The starting design is a nanobody against a surface-adhesin protein E-like domain-containing protein from an Actinomycetota bacterium. All structures and outcomes here come from computational predictions of the interface, with nothing measured.

Target sequence: MVLLLLLVSMNVLAELNKAFESADGFAEWSSVFESVDGNETIYVDFKSIRKIGNNKVELWYLLDFKKTQQSVNYSYLSSVMHDEFDCDKKIIHMLNLSFYSANMRSGEVVWSNSNIKEKPQSIMVGTSTETVFKLACGKK

Starting nanobody, numbered sequentially like the target: EVQLVESGGGLVQAGESLRLSCAASGSISNVLDMGWYRQPPGKQREGVAAIILGENIQYAESVKGRFAISKANAKNTVYLQMNSLRPEDTAVYYCKVLRPGGSYWGQGTQVTVSS

Folding the sequences together gives this model.
């Protein structure tokens, strides 16, 4: 029993060490929003926020789900977005979307698109996207 | 909150067509995944057709070539055209939208296909 517990603990520590192997090499996810039903948590990688020109910023952020999300041909537990915000015009331009089979950007990529053809869109008041926008643009 | 309202269900004979509509009651933006799901009698809910951001359209194998998903952005509406209906297509059909901050489901619309 004790040896088995030590072996399980060593395996968990090895996996955790890989995840924290280098802070420079890994995203640092900070929780910024939780849905009312508690199923979805939004995380932002604040060190990914980067100014990219006149009043525009880009960032990476993540949705994590407690319940498996089913699509037609796959399921996922997290998604990662790479977005550009126009901080003055309050516009979002989605650049990359990936769905992951496990929580927190782990497991396999089950779907992705880095050539999104959707046009930039206005950000609606009272949405979680507005929350991320305000954090990324440094607005209240 | 966004509310989704399905319509267009009903009772039809095998081989006939139906068109389902799903209208959003509020403005929807930043949609990651939208589509149609169905729950046959006594079975688990299963995916039918979806549009993922970037215009990737997916169909369940059992409906390929018979069903077509589309959206009308100006109307905040997604459609499911169902042709060559079969008795095994009998189910409650649900619309789903996923965006950051939540997923939204409609109440469902019954489709019954008699032989």
């Amino acid at each position: 029993m004790v040896l088995l517990l030590l072996l399980v603990s060593m395996n968990v520590l090895a996996e955790l060490n890989k995840a924290f192997e280098s802070a420079d090499g890994f995203a640092e996810w900070s929780s910024v929003f939780e849905s009312v039903d508690g199923n979805e948590t939004i995380y932002v990688d604040f060190k990914s926020i980067r100014k990219i020109g006149n009043n525009k910023v880009e960032l990476w952020y993540l949705l994590d789900f407690k319940k498996t999300q089913q699509s037609v041909n796959y399921s996922y537990l997290s998604s990662v977005m790479h977005d550009e915000f126009d901080c003055d015009k309050k516009i979002i331009h989605m650049l990359n979307l990936s769905f992951y089979s496990a929580n927190m950007r782990s497991g396999e990529v089950v779907w992705s698109n880095s050539n999104i053809k959707e046009k930039p869109q206005s950000i609606m008041v009272g949405t979680s996207t507005e929350t991320v926008f305000k954090l990324a643009c440094g607005k209240k | 909150e966004v509310q989704l309202v399905e319509s267009g269900g009903g009772l039809v004979q095998a081989g006939e067509s139906l068109r389902l509509s799903c209208a959003a009651s509020g403005s929807i933006s930043n949609v990651l995944d939208m589509g149609w799901y169905r729950q046959p009698p006594g079975k688990q809910r299963e995916g039918v057709a979806a549009i993922i951001l970037g215009e990737n359209i997916q169909y369940a194998e059992s409906v390929k070539g018979r069903f077509a998903i589309s959206k009308a952005n100006a109307k905040n509406t997604v459609y499911l055209q169902m042709n060559s209906l079969r008795p095994e297509d009998t189910a409650v059909y649900y619309c789903k939208v996923l965006r950051p901050g939540g997923s939204y489901w409609g109440q469902g619309t019954q489709v019954t296909v008699s032989s």

In CDR1, N30 hydrogen-bonds to target Q121 and T129, L32 rests on target L97, and D33 bonds to target S71. In CDR2, I52 and L53 cover a largely hydrophobic surface that includes target Y74, M94, L97, W111 and I116. In CDR3, L98 sits against target F65 and Y76, while the backbone from P100 to G102 bonds to target E40 and S128. From the framework, Y37 reaches target Q70 and S71, and K71 forms a salt bridge with target E118.

The first variant combines Y59->R and G101->E. Y59 only grazes target V72 and N73, while G101 bonds through its backbone to target E40 and S128. Predicted affinity falls sharply. R59 stays peripheral, and E101 lies against target T127 and S128 and bonds to T129, without the glycine's backbone bonds. An acidic side chain near target E40 may be unwelcome, though the two mutations are not separated.

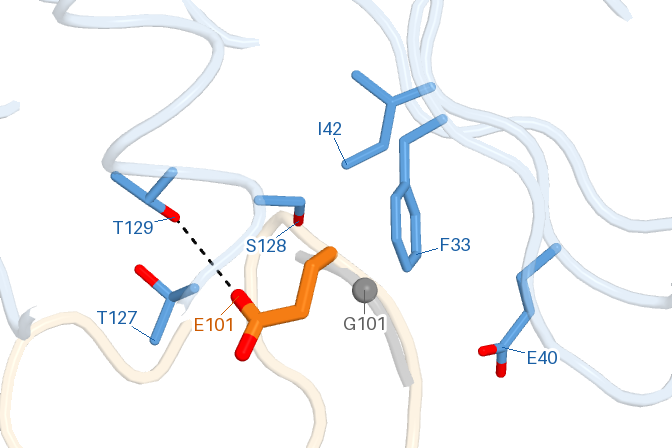
G101->E near target E40, T127, S128 and T129, with the old side chain gray, the new one orange and target residues blue. Throughout, dashed lines are the polar contacts of just the one model drawn; the text counts only contacts that most of the models share.

Next come N30->V, Q58->M, L98->W and G101->N together. Besides the N30, L98 and G101 contacts already described, this affects Q58, which leans on target V72 and bonds to N73. The variant ranks far lower, and no reliable binding pose emerges. Lost polar groups and added bulk are both plausible causes, but no single mutation can be blamed.

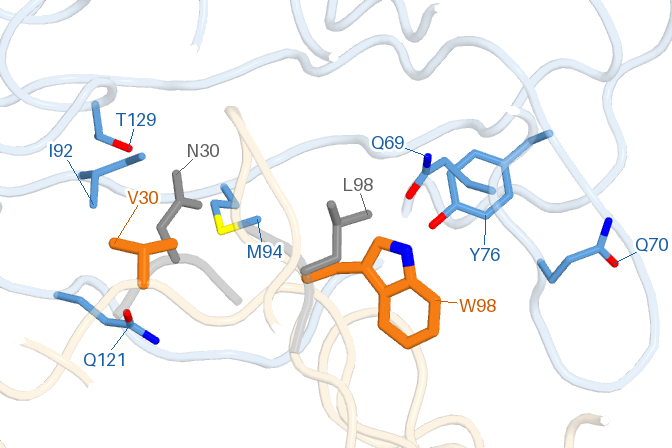
N30->V and L98->W laid onto the earlier design's pose, near target Q70, Y76, I92, Q121 and T129.

A50->F enlarges a CDR2 residue that just brushes target S71 and V72. It is predicted to be strongly deleterious, with no dependable placement of the nanobody. There is probably too little room for a ring beside this target loop, so a lightly contacting residue need not mark an empty pocket.

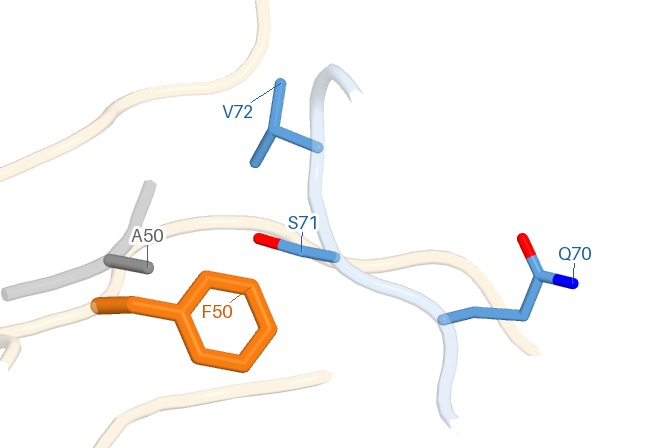
A50->F beside target Q70, S71 and V72.

Y59->W with L98->G changes the peripheral tyrosine and the leucine that meets target F65 and Y76. The pair is predicted to diminish binding greatly. W59 still makes only glancing contact, G98 has no consistent partner, and binder D33 loses its bond to target S71. Uncovering the two target aromatics is the likelier cost.

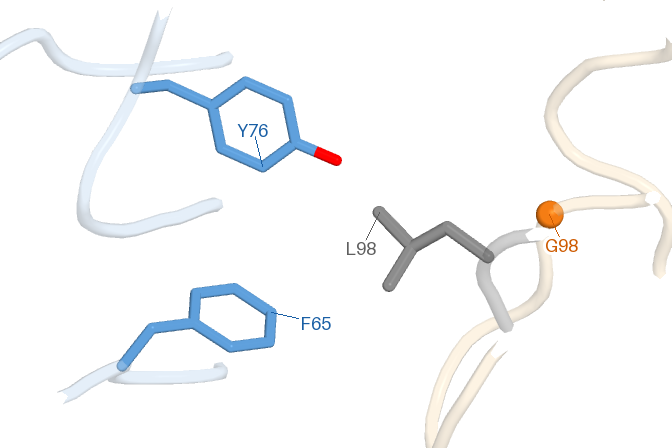
L98->G beside target F65 and Y76.

Another variant pairs N30->S, at the residue bonding to target Q121 and T129, with A50->T, at the edge of target S71 and V72. It ranks lower. S30 keeps the backbone bond to Q121 but no longer bonds to T129, and T50 presses on V72. Binder S29 and S103 gain hydrogen bonds, while D33 loses target S71 and G101 loses target E40. The shorter serine could be responsible, as could the branched threonine nudging the target loop.

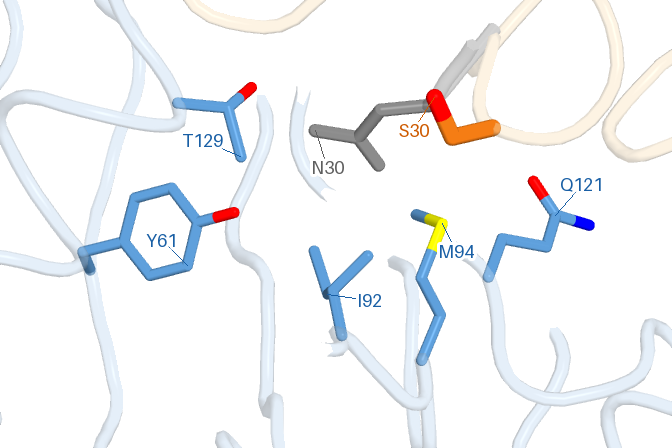
N30->S near target I92, M94, Q121 and T129.

P100->F replaces a proline that touches target L63 and bonds through its backbone to target S128. Predicted affinity falls. Yet F100 keeps that bond and reaches target Y61, M81, I92, M94 and T129, so the contacts do not explain the loss. Proline's restricted backbone may help shape CDR3 in a way that extra packing cannot replace.

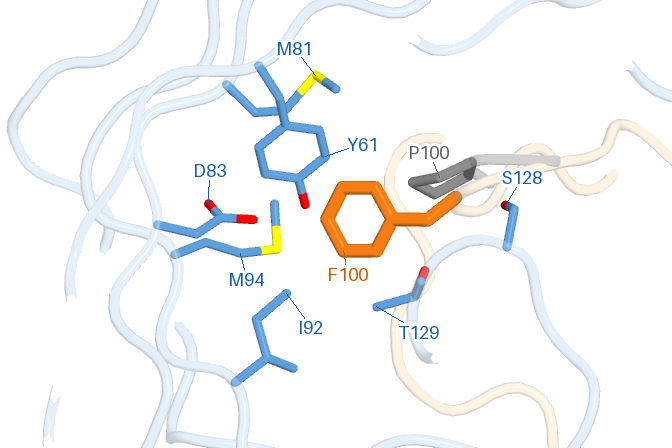
P100->F among target Y61, M81, I92, M94, S128 and T129.

Y59->G alone removes the ring that skims target V72 and N73. The mutation is predicted to be neutral, and the starting design remains the running best. G59 is just as marginal to the interface. This suggests the side chain contributes little to binding, and points toward the partner mutations as the trouble in the earlier Y59 variants.

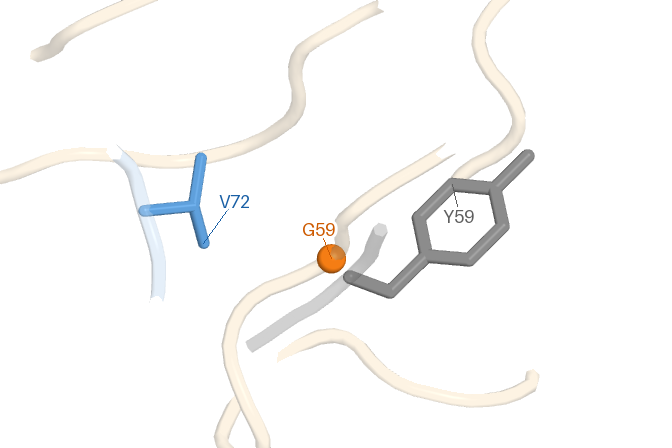
Y59->G near target V72.

G102->A adds a methyl group to a residue whose backbone bonds to target E40. Predicted affinity rises, and this variant becomes the running best. A102 keeps the bond. Elsewhere, the backbones of binder G54 and Y59 gain bonds to target E118 and N73, and binder E55 is no longer close to the like-charged E118, although S27 loses target M124. Alanine adds no new contact itself, so it may work by limiting the flexibility of CDR3.

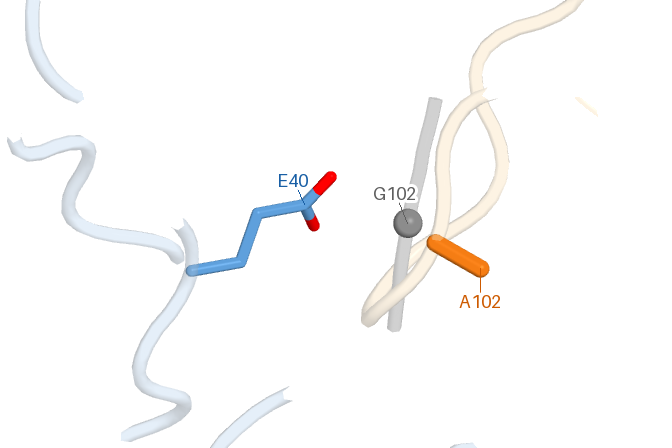
G102->A beside target E40.

On that background, L32->R and N56->V replace a leucine now resting on target M81 and an asparagine lying against target W111. The variant ranks far lower and yields no trustworthy pose. Burying a long, charged arginine among the target's methionines and leucines is a plausible cause, though the valine may contribute.

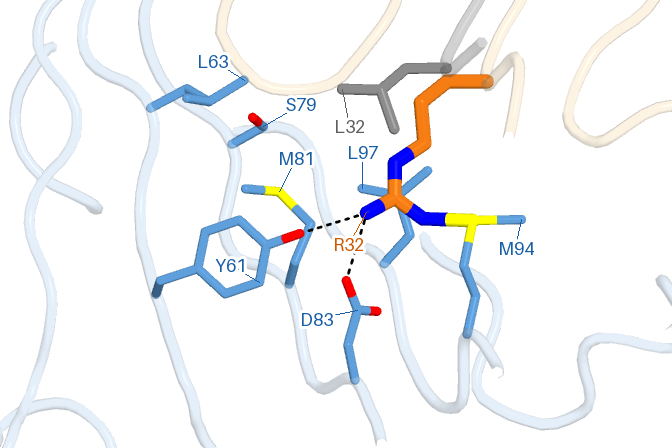
L32->R near target L63, M81, D83, M94 and L97.

L32->Y and L98->F put aromatics in place of the leucines touching target M81 and target F65 and Y76, respectively. Predicted affinity drops steeply. Y32 contacts target M81, M94 and L97 and bonds to D83, while F98 meets target L63, F65 and F99 but leaves Y76. These contacts look attractive and do not account for the result. The rigid rings may simply fit less comfortably than the leucines.

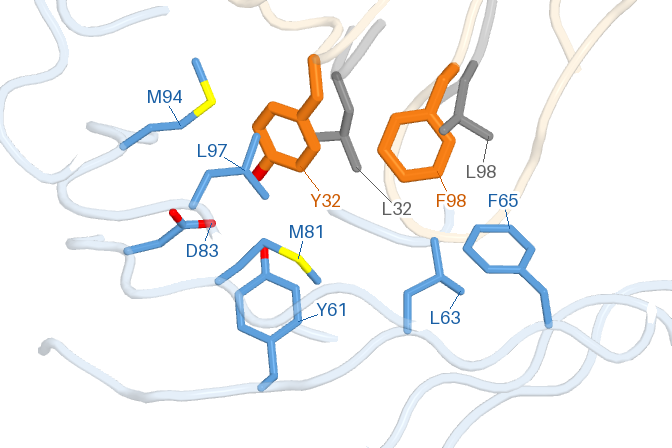
L32->Y and L98->F among target L63, F65, M81, D83, M94 and L97.

G101->F changes only the glycine, whose backbone in the running best bonds to target E40. It is predicted to be strongly deleterious. The ring reaches target I42, Y61, S128, T129 and V132, but the backbone bonds from binder positions 101 and 102 to E40, and from P100 to S128, disappear. Making room for a side chain apparently pulls CDR3 away from its polar anchors.

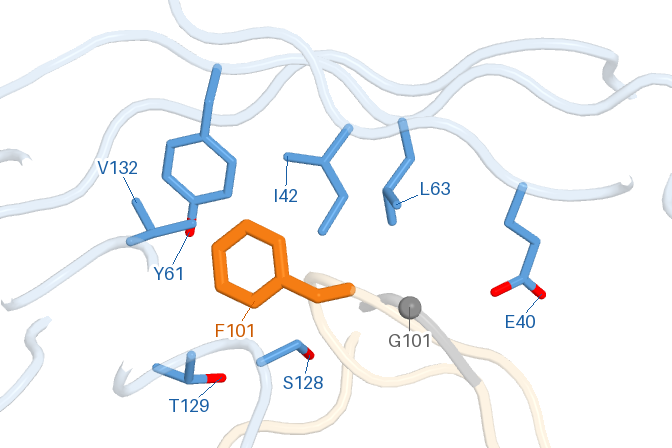
G101->F among target E40, I42, Y61, S128, T129 and V132.

L98->V with G101->M shortens the leucine on target F65 and Y76 and adds a flexible side chain to the glycine at target E40. This variant ranks much lower. V98 hardly reaches Y76. M101 keeps the E40 bond and touches target F33, S35, I42 and S128, but binder P100 loses its bond to S128 and L32 leaves target M81. Too little side chain at 98 and too much at 101 could both matter.

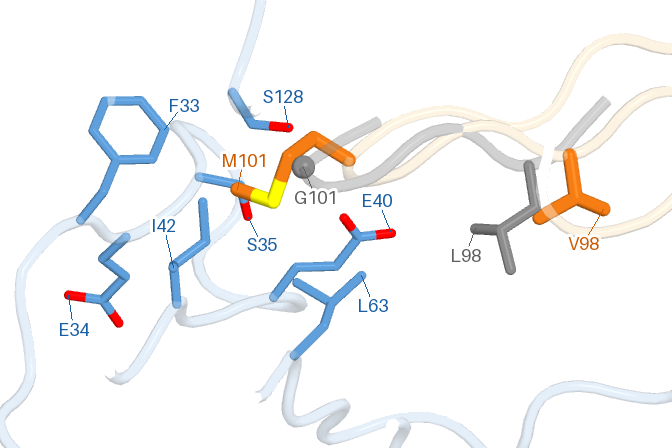
G101->M and L98->V near target F33, S35, E40, I42, L63 and S128.

N30->I and G54->Q come next. In the running best, N30 bonds to target Q121 and the backbone of S122, and the G54 backbone bonds to target E118. The pair is predicted to boost binding, and both are carried forward. I30 retains the backbone bond to Q121 and packs against target I92 and T129, while Q54 lies along E118 and hydrogen-bonds to it. Binder D33 and E55 gain bonds to target Y76 and the K117 backbone, though the salt bridge from binder K71 is lost. Hydrophobic cover for I92 and a neutral partner for E118 both make sense, but their shares are unknown.

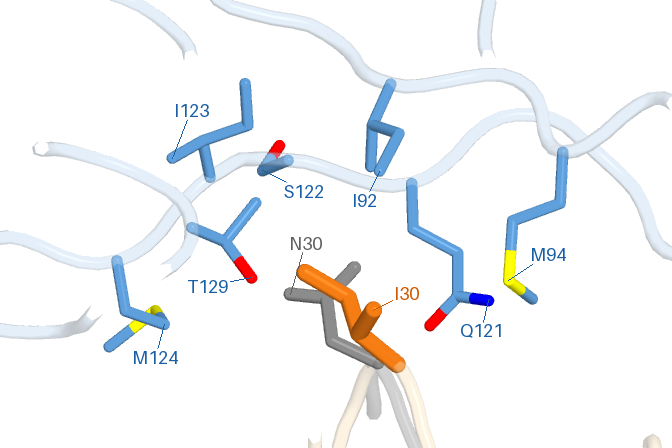
N30->I near target I92, M94, Q121 and T129.

A102->G restores the original glycine where the alanine backbone bonds to target E40. Predicted affinity falls sharply, so A102 stays. G102 makes the same bond, and binder G101 even gains one to target S128, so the contacts offer no explanation. Alanine is now favored on two backgrounds, consistent with an effect on loop shape or rigidity.

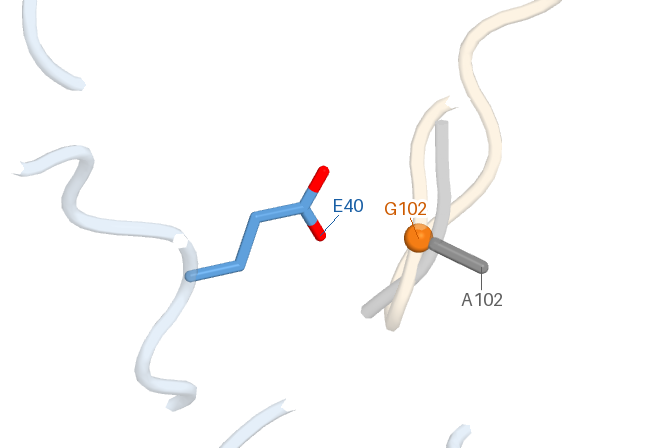
A102->G beside target E40.

I28->L, S29->D, Q58->E and R99->L change residues with little hold on the target. I28 has no regular contact, and S29 skims target Q121, S122 and M124. Q58 now only grazes the S71 to Y74 loop and W111 of the target, and R99 brushes target E40, L63 and T127. The variant ranks higher and becomes the running best. D29 nestles against target T127 and T129 and bonds to both the backbone and side chains of S128 and T129. E58 rests on target V72 and bonds to N73, while L28 and L99 remain marginal. Binder N56 gains a bond to target N113, and I30 loses its bond to Q121. Target S128 and T129 lie in a helix, where a carboxylate can accept bonds from exposed amides and hydroxyls. That makes D29 an appealing explanation, though it is never tested alone.

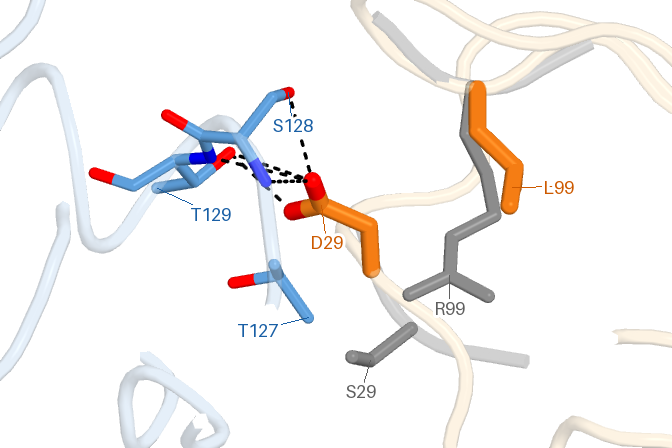
S29->D and R99->L, with the old binder laid onto the new pose, near target T127, S128 and T129.

That variant is the best overall, with a confidently predicted interface and a rank far above the start. It carries I28->L, S29->D, N30->I, G54->Q, Q58->E, R99->L and G102->A.

Final sequence: EVQLVESGGGLVQAGESLRLSCAASGSLDIVLDMGWYRQPPGKQREGVAAIILQENIEYAESVKGRFAISKANAKNTVYLQMNSLRPEDTAVYYCKVLLPGASYWGQGTQVTVSS

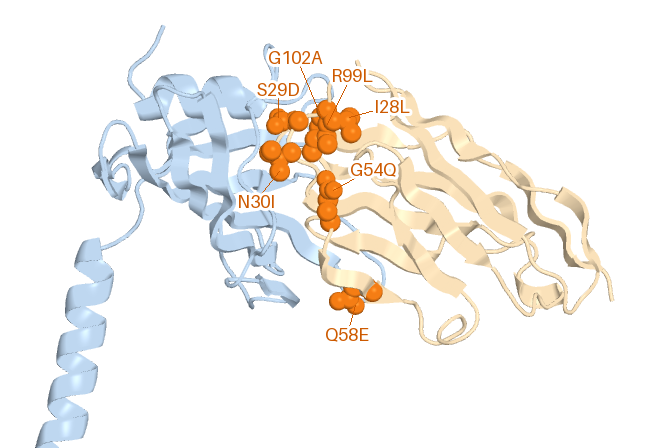
The final complex, with the target pale blue, the binder pale orange and side chains that differ from the start as orange spheres.

For this target, the predictions favor moderately sized aliphatic side chains at the center: binder L32 on target M81 and M94, L53 on M94, L97 and I116, and L98 on F65, Y76 and F99. Binder I30 and I52 extend that cover to target I92 and W111. Around it, the best design places polar partners: binder D29 at target S128 and T129, D33 and Y37 at the Q70 and S71 loop, Q54 and E55 at K117 and E118, N56 at N113, and E58 at N73. Several of these arrive in groups or are never varied, so their individual value is uncertain.

The clearest preferences are in CDR3, where proline at 100, glycine at 101 and alanine at 102 appear to hold the backbone against target S128 and E40, with binder S103 also bonding to E40. Binder position 59 can lose its side chain at no predicted cost. The predictions argue against bulk at 50, 100 and 101 and glycine at 102, and, on evidence from combined mutations only, against replacing either L32 or L98. Added contacts are a poor guide here, since several variants that touch more of the target rank lower.